# Exploring an antibody interface with a halobacterial DUF1499 protein

The target was a DUF1499 domain-containing protein from Halobacteria, possibly a single domain of it.

Target sequence: MRTKEFAQDTDVVFAACREVVGYVGWKPVDVESDKLTLKAFTPLSWKSFGDKIEIQVSTESGRTVVTVSSKPRFSLMNWGNDLANEGVFLEKLAQEIHRYSSR

Starting antibody Fv, numbered sequentially along each chain: VH: QVQLVQSGAEVKKPGSSVKVSCKASGYSFIFHSFNWVRQAPGQGLEWMGRIGTLLDYTDYNGKFKGRVTITADKSTSTAYMELSSLRSEDTAVYYCARGDILYDYMAYWGQGTLVTVSS VL: DIVMTQTPLSLPVTPGEPASISCRSSKSLRPFSTDNFLYWYLQKPGQSPQLLIYQVSKRASGVPDRFSGSGSGTDFTLKISRVEAEDVGVYYCAQGLDLPYTFGGGTKVEIK

Here is the predicted structure of the unmutated complex.
Amino acid sequence: MRTKEFAQDTDVVFAACREVVGYVGWKPVDVESDKLTLKAFTPLSWKSFGDKIEIQVSTESGRTVVTVSSKPRFSLMNWGNDLANEGVFLEKLAQEIHRYSSR
Amino acid sequence: QVQLVQSGAEVKKPGSSVKVSCKASGYSFIFHSFNWVRQAPGQGLEWMGRIGTLLDYTDYNGKFKGRVTITADKSTSTAYMELSSLRSEDTAVYYCARGDILYDYMAYWGQGTLVTVSS
Amino acid sequence: DIVMTQTPLSLPVTPGEPASISCRSSKSLRPFSTDNFLYWYLQKPGQSPQLLIYQVSKRASGVPDRFSGSGSGTDFTLKISRVEAEDVGVYYCAQGLDLPYTFGGGTKVEIK
């Protein structure tokens, strides 16, 4: 589980989360826009049988906070992808929100 | 409520380019994608590509080999599709359709733009 | 590319009778116990396509109860419990799982 703060409103950050999920090819399982929660799976690959992703957007001290949790779908086949998925997602999200804000 | 209004019909010569616009009105331009789908006369539907409305991510059908460029202008809620190096087989009705970027079912469709490519 | 195969290609119907359209995908549209990424569209004569059914069985806004979708994985069905004259047109299934998104070849529903 990793977190990152953003200055933008929760609605904007949640929309960015959805677009980044779509861009990276993760497939939605459950999207609760009223709770700013997105659950998805990563695709199968030669290194992974898919990971469960949970993304939560919230407000803390007037800042938008994104929390990403990645867990292997099959615990016996964990290759450490959880930290990679969380980090790649948040880095891409931060890059894209920065690019959006510079416009 | 949500409406997608496309630019008018065009007649083009082979080798030229066409740019079709699609203006969205109503709410909910966030969380959405603009898809472009074409339909040749008497034929079925063919997905060309999409753009996300917030971050401008694009995905294209590789069948078009880079001839398609999709853009969006958030300030006017307008998406654009440009098809270059036109051929007679590009004669079709071009639809824009708005969907959810994740599930990408296309809930709202424009009226279509007929593009005719003839010498 | 995911191939979507519809049958029949043409479906003449008598008003008031049921109709059924089959769609088969070359790959499962349910990758991890998620919703299936299968949609149905209707294109009435002279009109743009319109969404009928999303996620296999959920009716889009304004779609009458006589339309229902079912299936899972690779085999899907659209049913019209009692066909009305306004239901004529070409029905397309579509997948939203893998790029490029693809449509079935269409089923033309006509009044006989």

Every structure and outcome here came from a computational prediction, and none was measured in a lab.

## The heavy-chain loops

The first step combined heavy-chain Y57D and L102D. Applied to the starting antibody, the pair was predicted to be severely detrimental to binding. In CDR-H2, Tyr57 had rested against the target's Tyr23 and hydrogen-bonded to its Lys92 and Glu96. In CDR-H3, Leu102 had covered target Arg18, Val21, Pro28 and Leu38.

The variant could not be placed reliably on the target. A negative charge near Glu96, or another on that largely nonpolar patch, may have been too costly. The starting antibody remained the baseline, the design to beat.

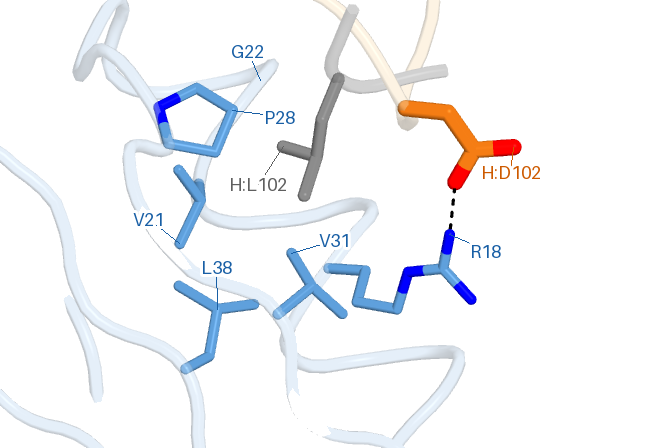
Heavy-chain L102D, with the old side chain in gray, the new one in orange, and target residues including Arg18, Val21, Pro28 and Leu38 in blue. The close-ups each come from a single predicted structure, whose polar contacts are dashed; only those that persist from model to model count as bonds in the text.

Next came heavy-chain D56M and D100T. For this variant, the modelled interface bound far worse, and the baseline stood. Asp56 in CDR-H2 had formed a salt bridge with target Arg103, and Asp100 in CDR-H3 another with target Arg18. Neutral replacements could supply neither, and no dependable binding arrangement emerged. This step could not show which substitution mattered more.

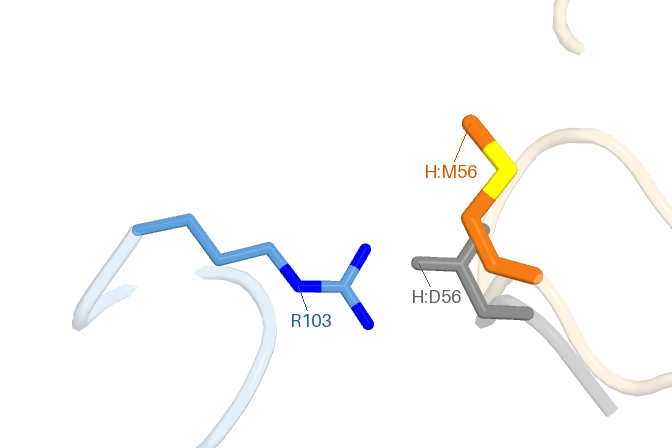
Heavy-chain D56M beside target Arg103.

The third step paired heavy-chain L102T with light-chain P31V. Of the baseline and this variant, the better predicted binder was the variant. Thr102 hydrogen-bonded to target Arg18 and sat against target Pro28 and Val31, a mixed surface that plausibly suited its hydroxyl and methyl groups. In CDR-L1, where proline had made no lasting contact, valine reached target Val29 and Phe41.

Elsewhere, heavy-chain Tyr57 gained a backbone hydrogen bond to target Glu19 and light-chain Phe32 met target Lys52, while heavy-chain Tyr103 left target Pro28. Both substitutions entered the baseline.

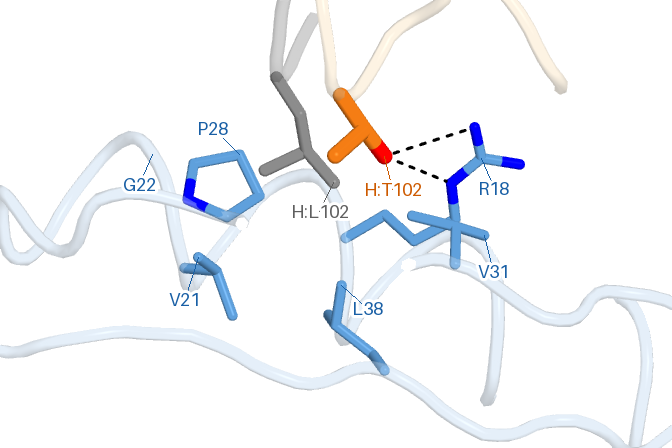
Heavy-chain L102T with target Arg18, Val21, Pro28, Val31 and Leu38.

## CDR-H2 and the target helices

Heavy-chain L54F with light-chain F37M was predicted to be very harmful to binding, and neither was kept. Leu54 had nestled against target Ala15, Ala16 and Tyr100, with its backbone hydrogen-bonded to Glu19, whereas Phe37 in CDR-L1 had only grazed target Pro28. The variant had no convincing placement. A bulky ring at position 54 may have crowded the helices, though the methionine could also have contributed.

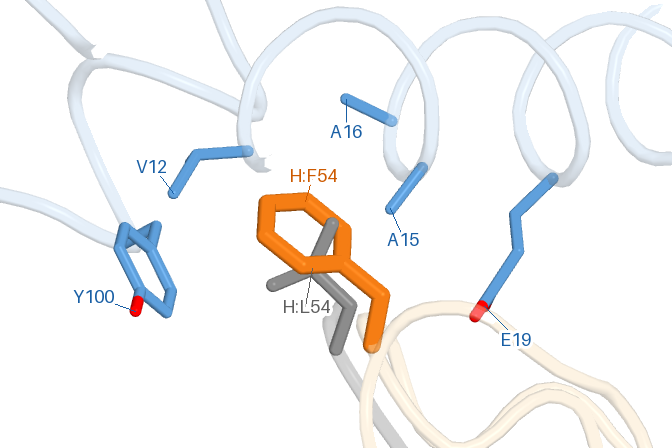
Heavy-chain L54F among target Val12, Ala15, Ala16, Glu19 and Tyr100.

With heavy-chain Y57L and D104H, the computed interface bound better. Leu57 preserved tyrosine's backbone bond to target Glu19 and its contact with Tyr23, and added packing against Glu19, Val20 and Glu96. Position 104 in CDR-H3 made no consistent contact as either residue.

Heavy-chain Tyr103 also regained target Pro28 and light-chain Val31 reached target Lys27, while light-chain Phe32 lost target Lys52. A closer fit of leucine against the helices seemed the simplest explanation, but an indirect effect of His104 remained possible. Both were carried forward.

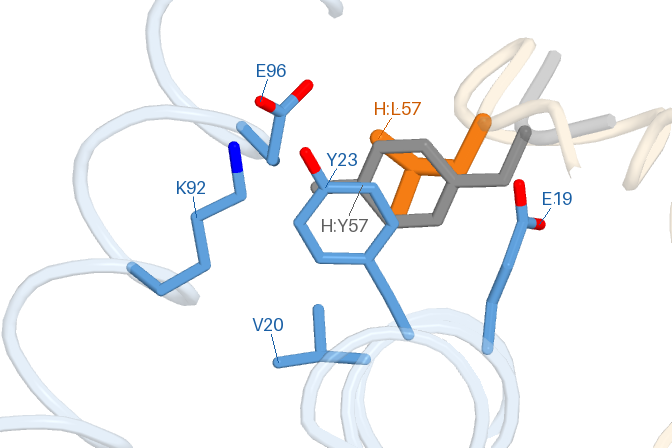
Heavy-chain Y57L with target Glu19, Val20, Tyr23, Lys92 and Glu96.

The next step introduced heavy-chain G52H and L54H. Of the two designs, the baseline was by far the better predicted binder and was retained. Gly52 had just brushed target Glu19, while Leu54 had covered target Val12, Ala15, Ala16 and Tyr100. No reliable complex emerged with the histidines. Bulk at 52 or polarity at 54 could have disturbed the loop's backbone bonds to Glu19.

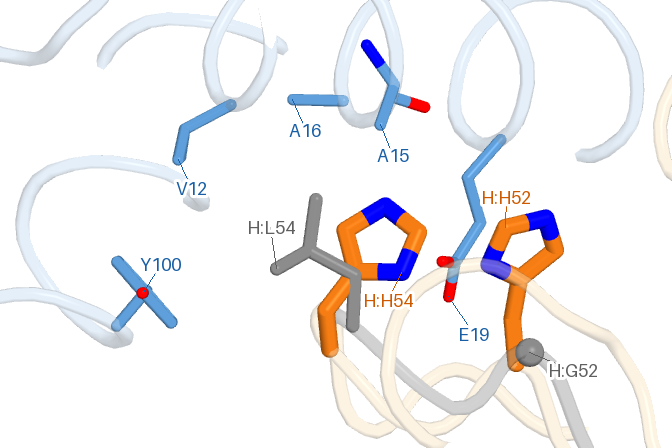
Heavy-chain G52H and L54H, laid onto the earlier design's pose, with target Val12, Ala15, Ala16, Glu19 and Tyr100.

## Around the target's Lys27 strand

Applied together, heavy-chain R50Y and light-chain L97W were predicted to be roughly neutral for binding, leaving the baseline unchanged. Arg50 in CDR-H2 had skimmed target Gly22, and tyrosine found no steady partner. In CDR-L3, Trp97 lay against target Lys27 and made a backbone hydrogen bond to it, just as leucine had. A bond made through the backbone may explain the tolerance for a larger side chain.

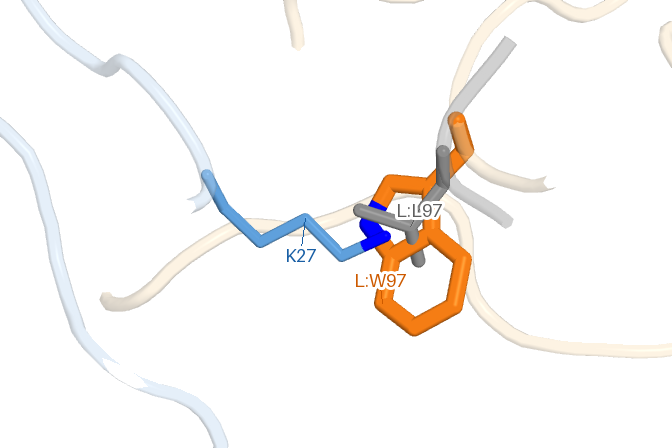
Light-chain L97W beside target Lys27.

For the light-chain F37L and D98F variant, the modelled interface bound worse, so both were dropped. Leu37 still met target Pro28, as phenylalanine had. In CDR-L3, however, the salt bridge from Asp98 to target Lys27 gave way to a glancing touch from Phe98. Losing that charge pair was the likelier cause, although it was not tested alone.

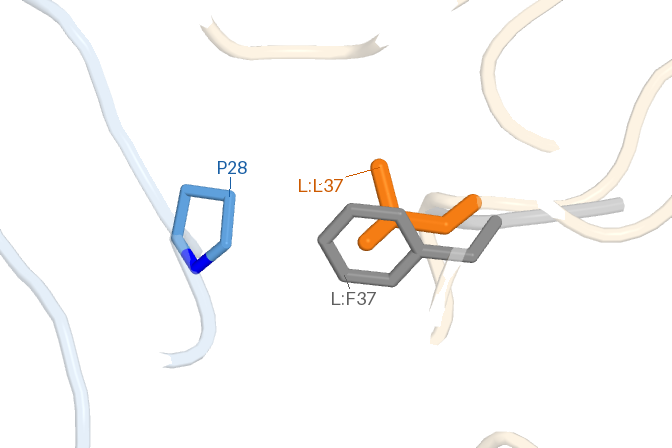
Light-chain F37L beside target Pro28.

Light-chain L97W then returned alongside heavy-chain T53R. Neither variant nor baseline was clearly the better predicted binder, and the baseline stayed. Trp97 again reproduced leucine's contacts with target Lys27. Arg53 in CDR-H2, like threonine, hardly engaged target Glu19 despite its complementary charge. In CDR-H1, Ile30 picked up target Ala15 and Phe31 picked up target Phe14 and Arg18, without evident benefit.

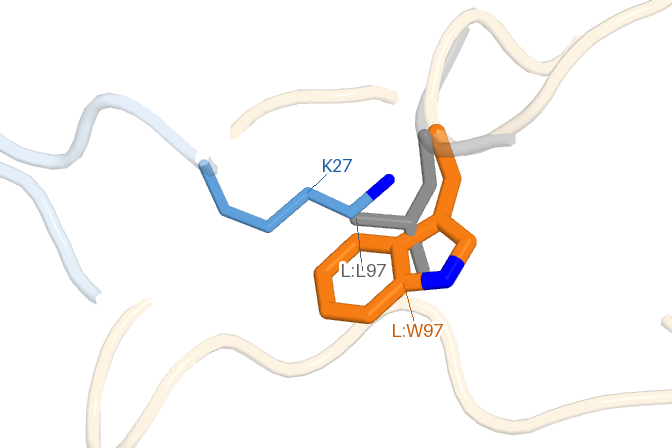
Light-chain L97W with the target's Lys27.

Heavy-chain T102Q and Y103E were predicted to be detrimental to binding and were discarded. Both original residues had pressed against target Pro28 and Val31, and Tyr103 had hydrogen-bonded to the backbone of target Val29 and Asp30. Gln102 only brushed target Arg18 and Val31, and Glu103 held no stable contact. Light-chain Val31 and Phe37 also lost their packing with target Lys27 and Pro28, respectively. Flexible polar side chains apparently fitted this strand poorly.

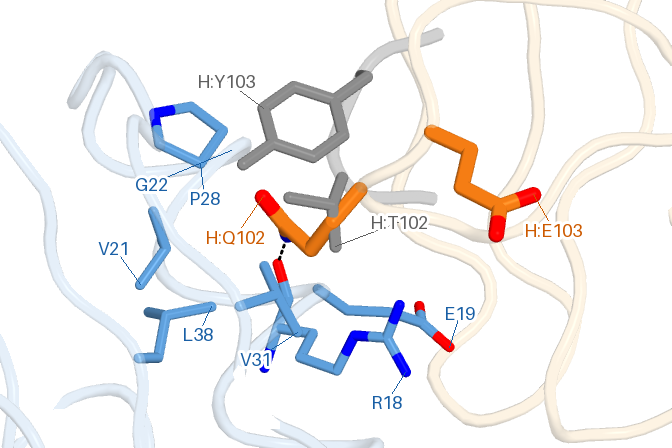
Heavy-chain T102Q and Y103E with target residues including Arg18, Pro28 and Val31.

With light-chain V31L and T34N, both in CDR-L1, predicted binding was weaker, and the baseline held. Leu31 kept valine's contacts with target Lys27 and Val29 but missed Phe41, and heavy-chain Tyr103 slipped off target Pro28. Asn34 touched target Val29 as lightly as threonine had. Valine's compact shape may have suited this surface better.

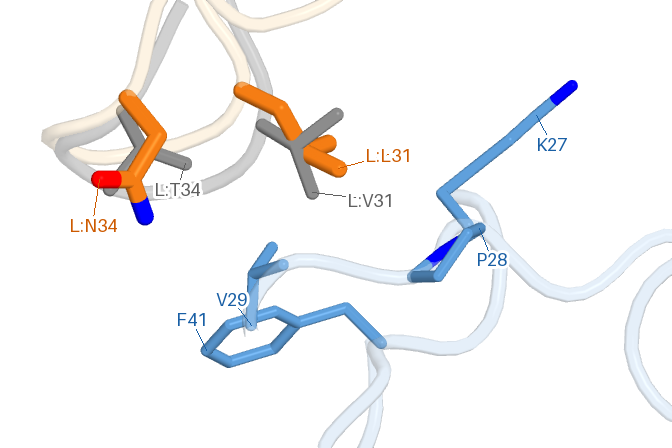
Light-chain V31L and T34N with target Lys27, Pro28, Val29 and Phe41.

## CDR-H2 and CDR-L1

Another step combined heavy-chain D56G and light-chain F32G. Between this variant and the baseline, the better predicted binder was the variant. Gly56 kept aspartate's backbone hydrogen bond to target Glu19 but gave up the salt bridge to Arg103. Gly32 scarcely reached target Phe41 and Arg73, where the phenylalanine ring had rested.

These contacts did not explain the gain, although glycine may have let either loop adopt a less strained shape. Both substitutions joined the baseline.

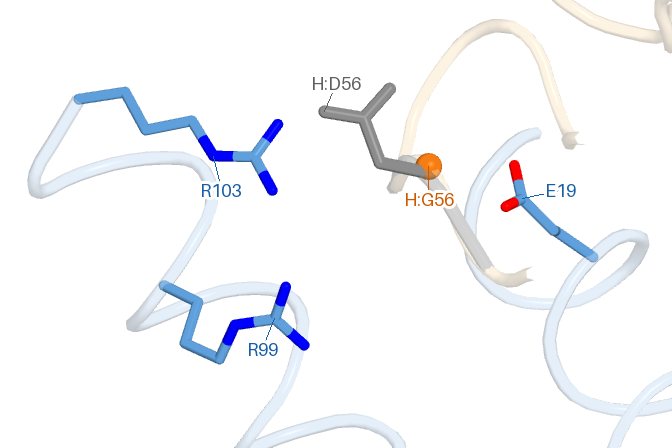
Heavy-chain D56G with target Glu19, Arg99 and Arg103.

Heavy-chain G52A and L55E were predicted to damage binding severely and were left behind. Gly52 had lain at the edge of target Glu19, while Leu55 had contacted target Ala16, Glu19 and Glu96 and bonded to Glu19 through its backbone. The variant could not be positioned with confidence. Glu55 may have been repelled by the two target glutamates, or even a methyl group at 52 may have crowded the loop.

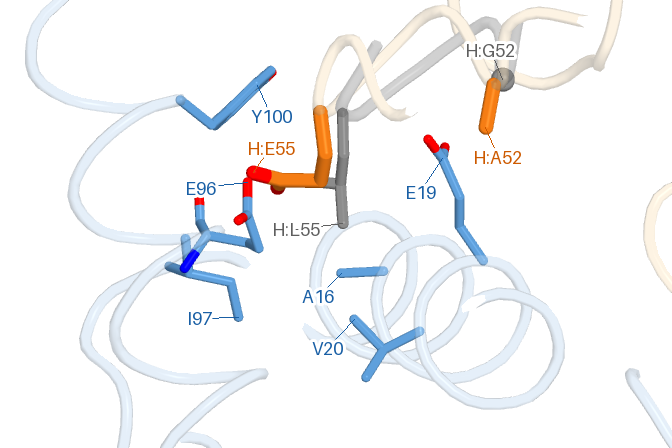
Heavy-chain G52A and L55E, laid onto the earlier design's pose, with target residues including Ala16, Glu19 and Glu96.

For heavy-chain G52R with light-chain F37M, the computed interface bound far worse, and the baseline was kept. Gly52 had lightly touched target Glu19 and Phe37 had leaned on target Pro28, but their replacements yielded no trustworthy complex. Lack of room at 52 would fit all three substitutions tried there, although none was isolated and F37M had also appeared in an earlier large loss.

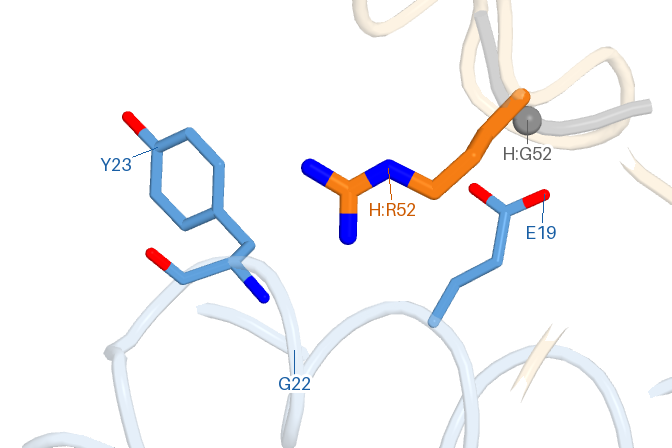
Heavy-chain G52R near target Glu19, Gly22 and Tyr23.

Heavy-chain L55I was then paired with light-chain V31I. Of the two designs, the better predicted binder was the baseline, so neither was adopted. Ile55 retained leucine's contacts with target Ala16, Glu19 and Glu96, including the backbone bond, and Ile31 retained valine's with target Lys27, Val29 and Phe41. The contacts offered no explanation for the decline.

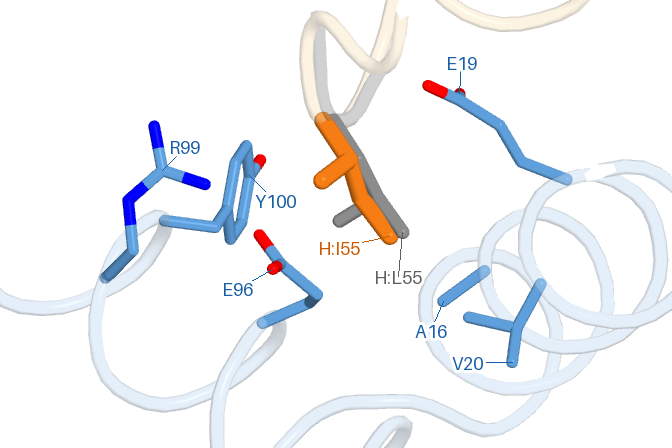
Heavy-chain L55I with target residues including Ala16, Glu19, Val20 and Glu96.

## The whole interface

The best design carried heavy-chain D56G, Y57L, L102T and D104H with light-chain P31V and F32G. Its interface was modelled with confidence, and it was predicted to bind far better than the starting antibody.

Final sequence: VH: QVQLVQSGAEVKKPGSSVKVSCKASGYSFIFHSFNWVRQAPGQGLEWMGRIGTLLGLTDYNGKFKGRVTITADKSTSTAYMELSSLRSEDTAVYYCARGDITYHYMAYWGQGTLVTVSS VL: DIVMTQTPLSLPVTPGEPASISCRSSKSLRVGSTDNFLYWYLQKPGQSPQLLIYQVSKRASGVPDRFSGSGSGTDFTLKISRVEAEDVGVYYCAQGLDLPYTFGGGTKVEIK

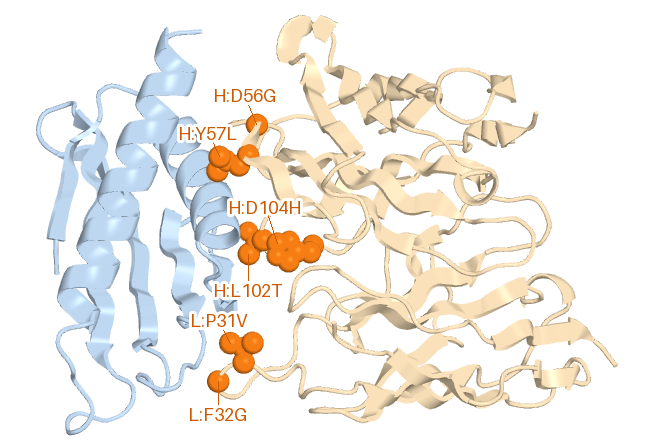
The final complex, with the target in pale blue, the binder in pale orange, and side chains that differ from the start as orange spheres.

On the target's helices, the predictions favored a heavy-chain loop whose backbone at positions 54 to 57 hydrogen-bonded to Glu19, with leucines at 54, 55 and 57 for packing and glycines at 52 and 56. Target Arg18 was met by a negative charge from heavy-chain Asp100, a hydrogen bond from Thr102, and nonpolar packing from Phe31 and Ile101.

Along the target's strand, they favored compact Thr102 and aromatic Tyr103 on the heavy chain. On the light chain, they favored small nonpolar Val31, Phe37 against target Pro28, and acidic Asp98 opposite target Lys27. Light-chain position 97 accepted leucine or tryptophan, while the ring at light-chain 32 and the salt bridge to target Arg103 appeared dispensable.

Because substitutions came in pairs, these individual preferences remained inferences. The predictions argued against enlarging heavy-chain Gly52, putting rings at heavy-chain 54, adding acidic side chains at heavy-chain 55, 57, 102 or 103, enlarging light-chain Val31, placing methionine at light-chain 37, or removing the charges that paired with target Arg18 and Lys27.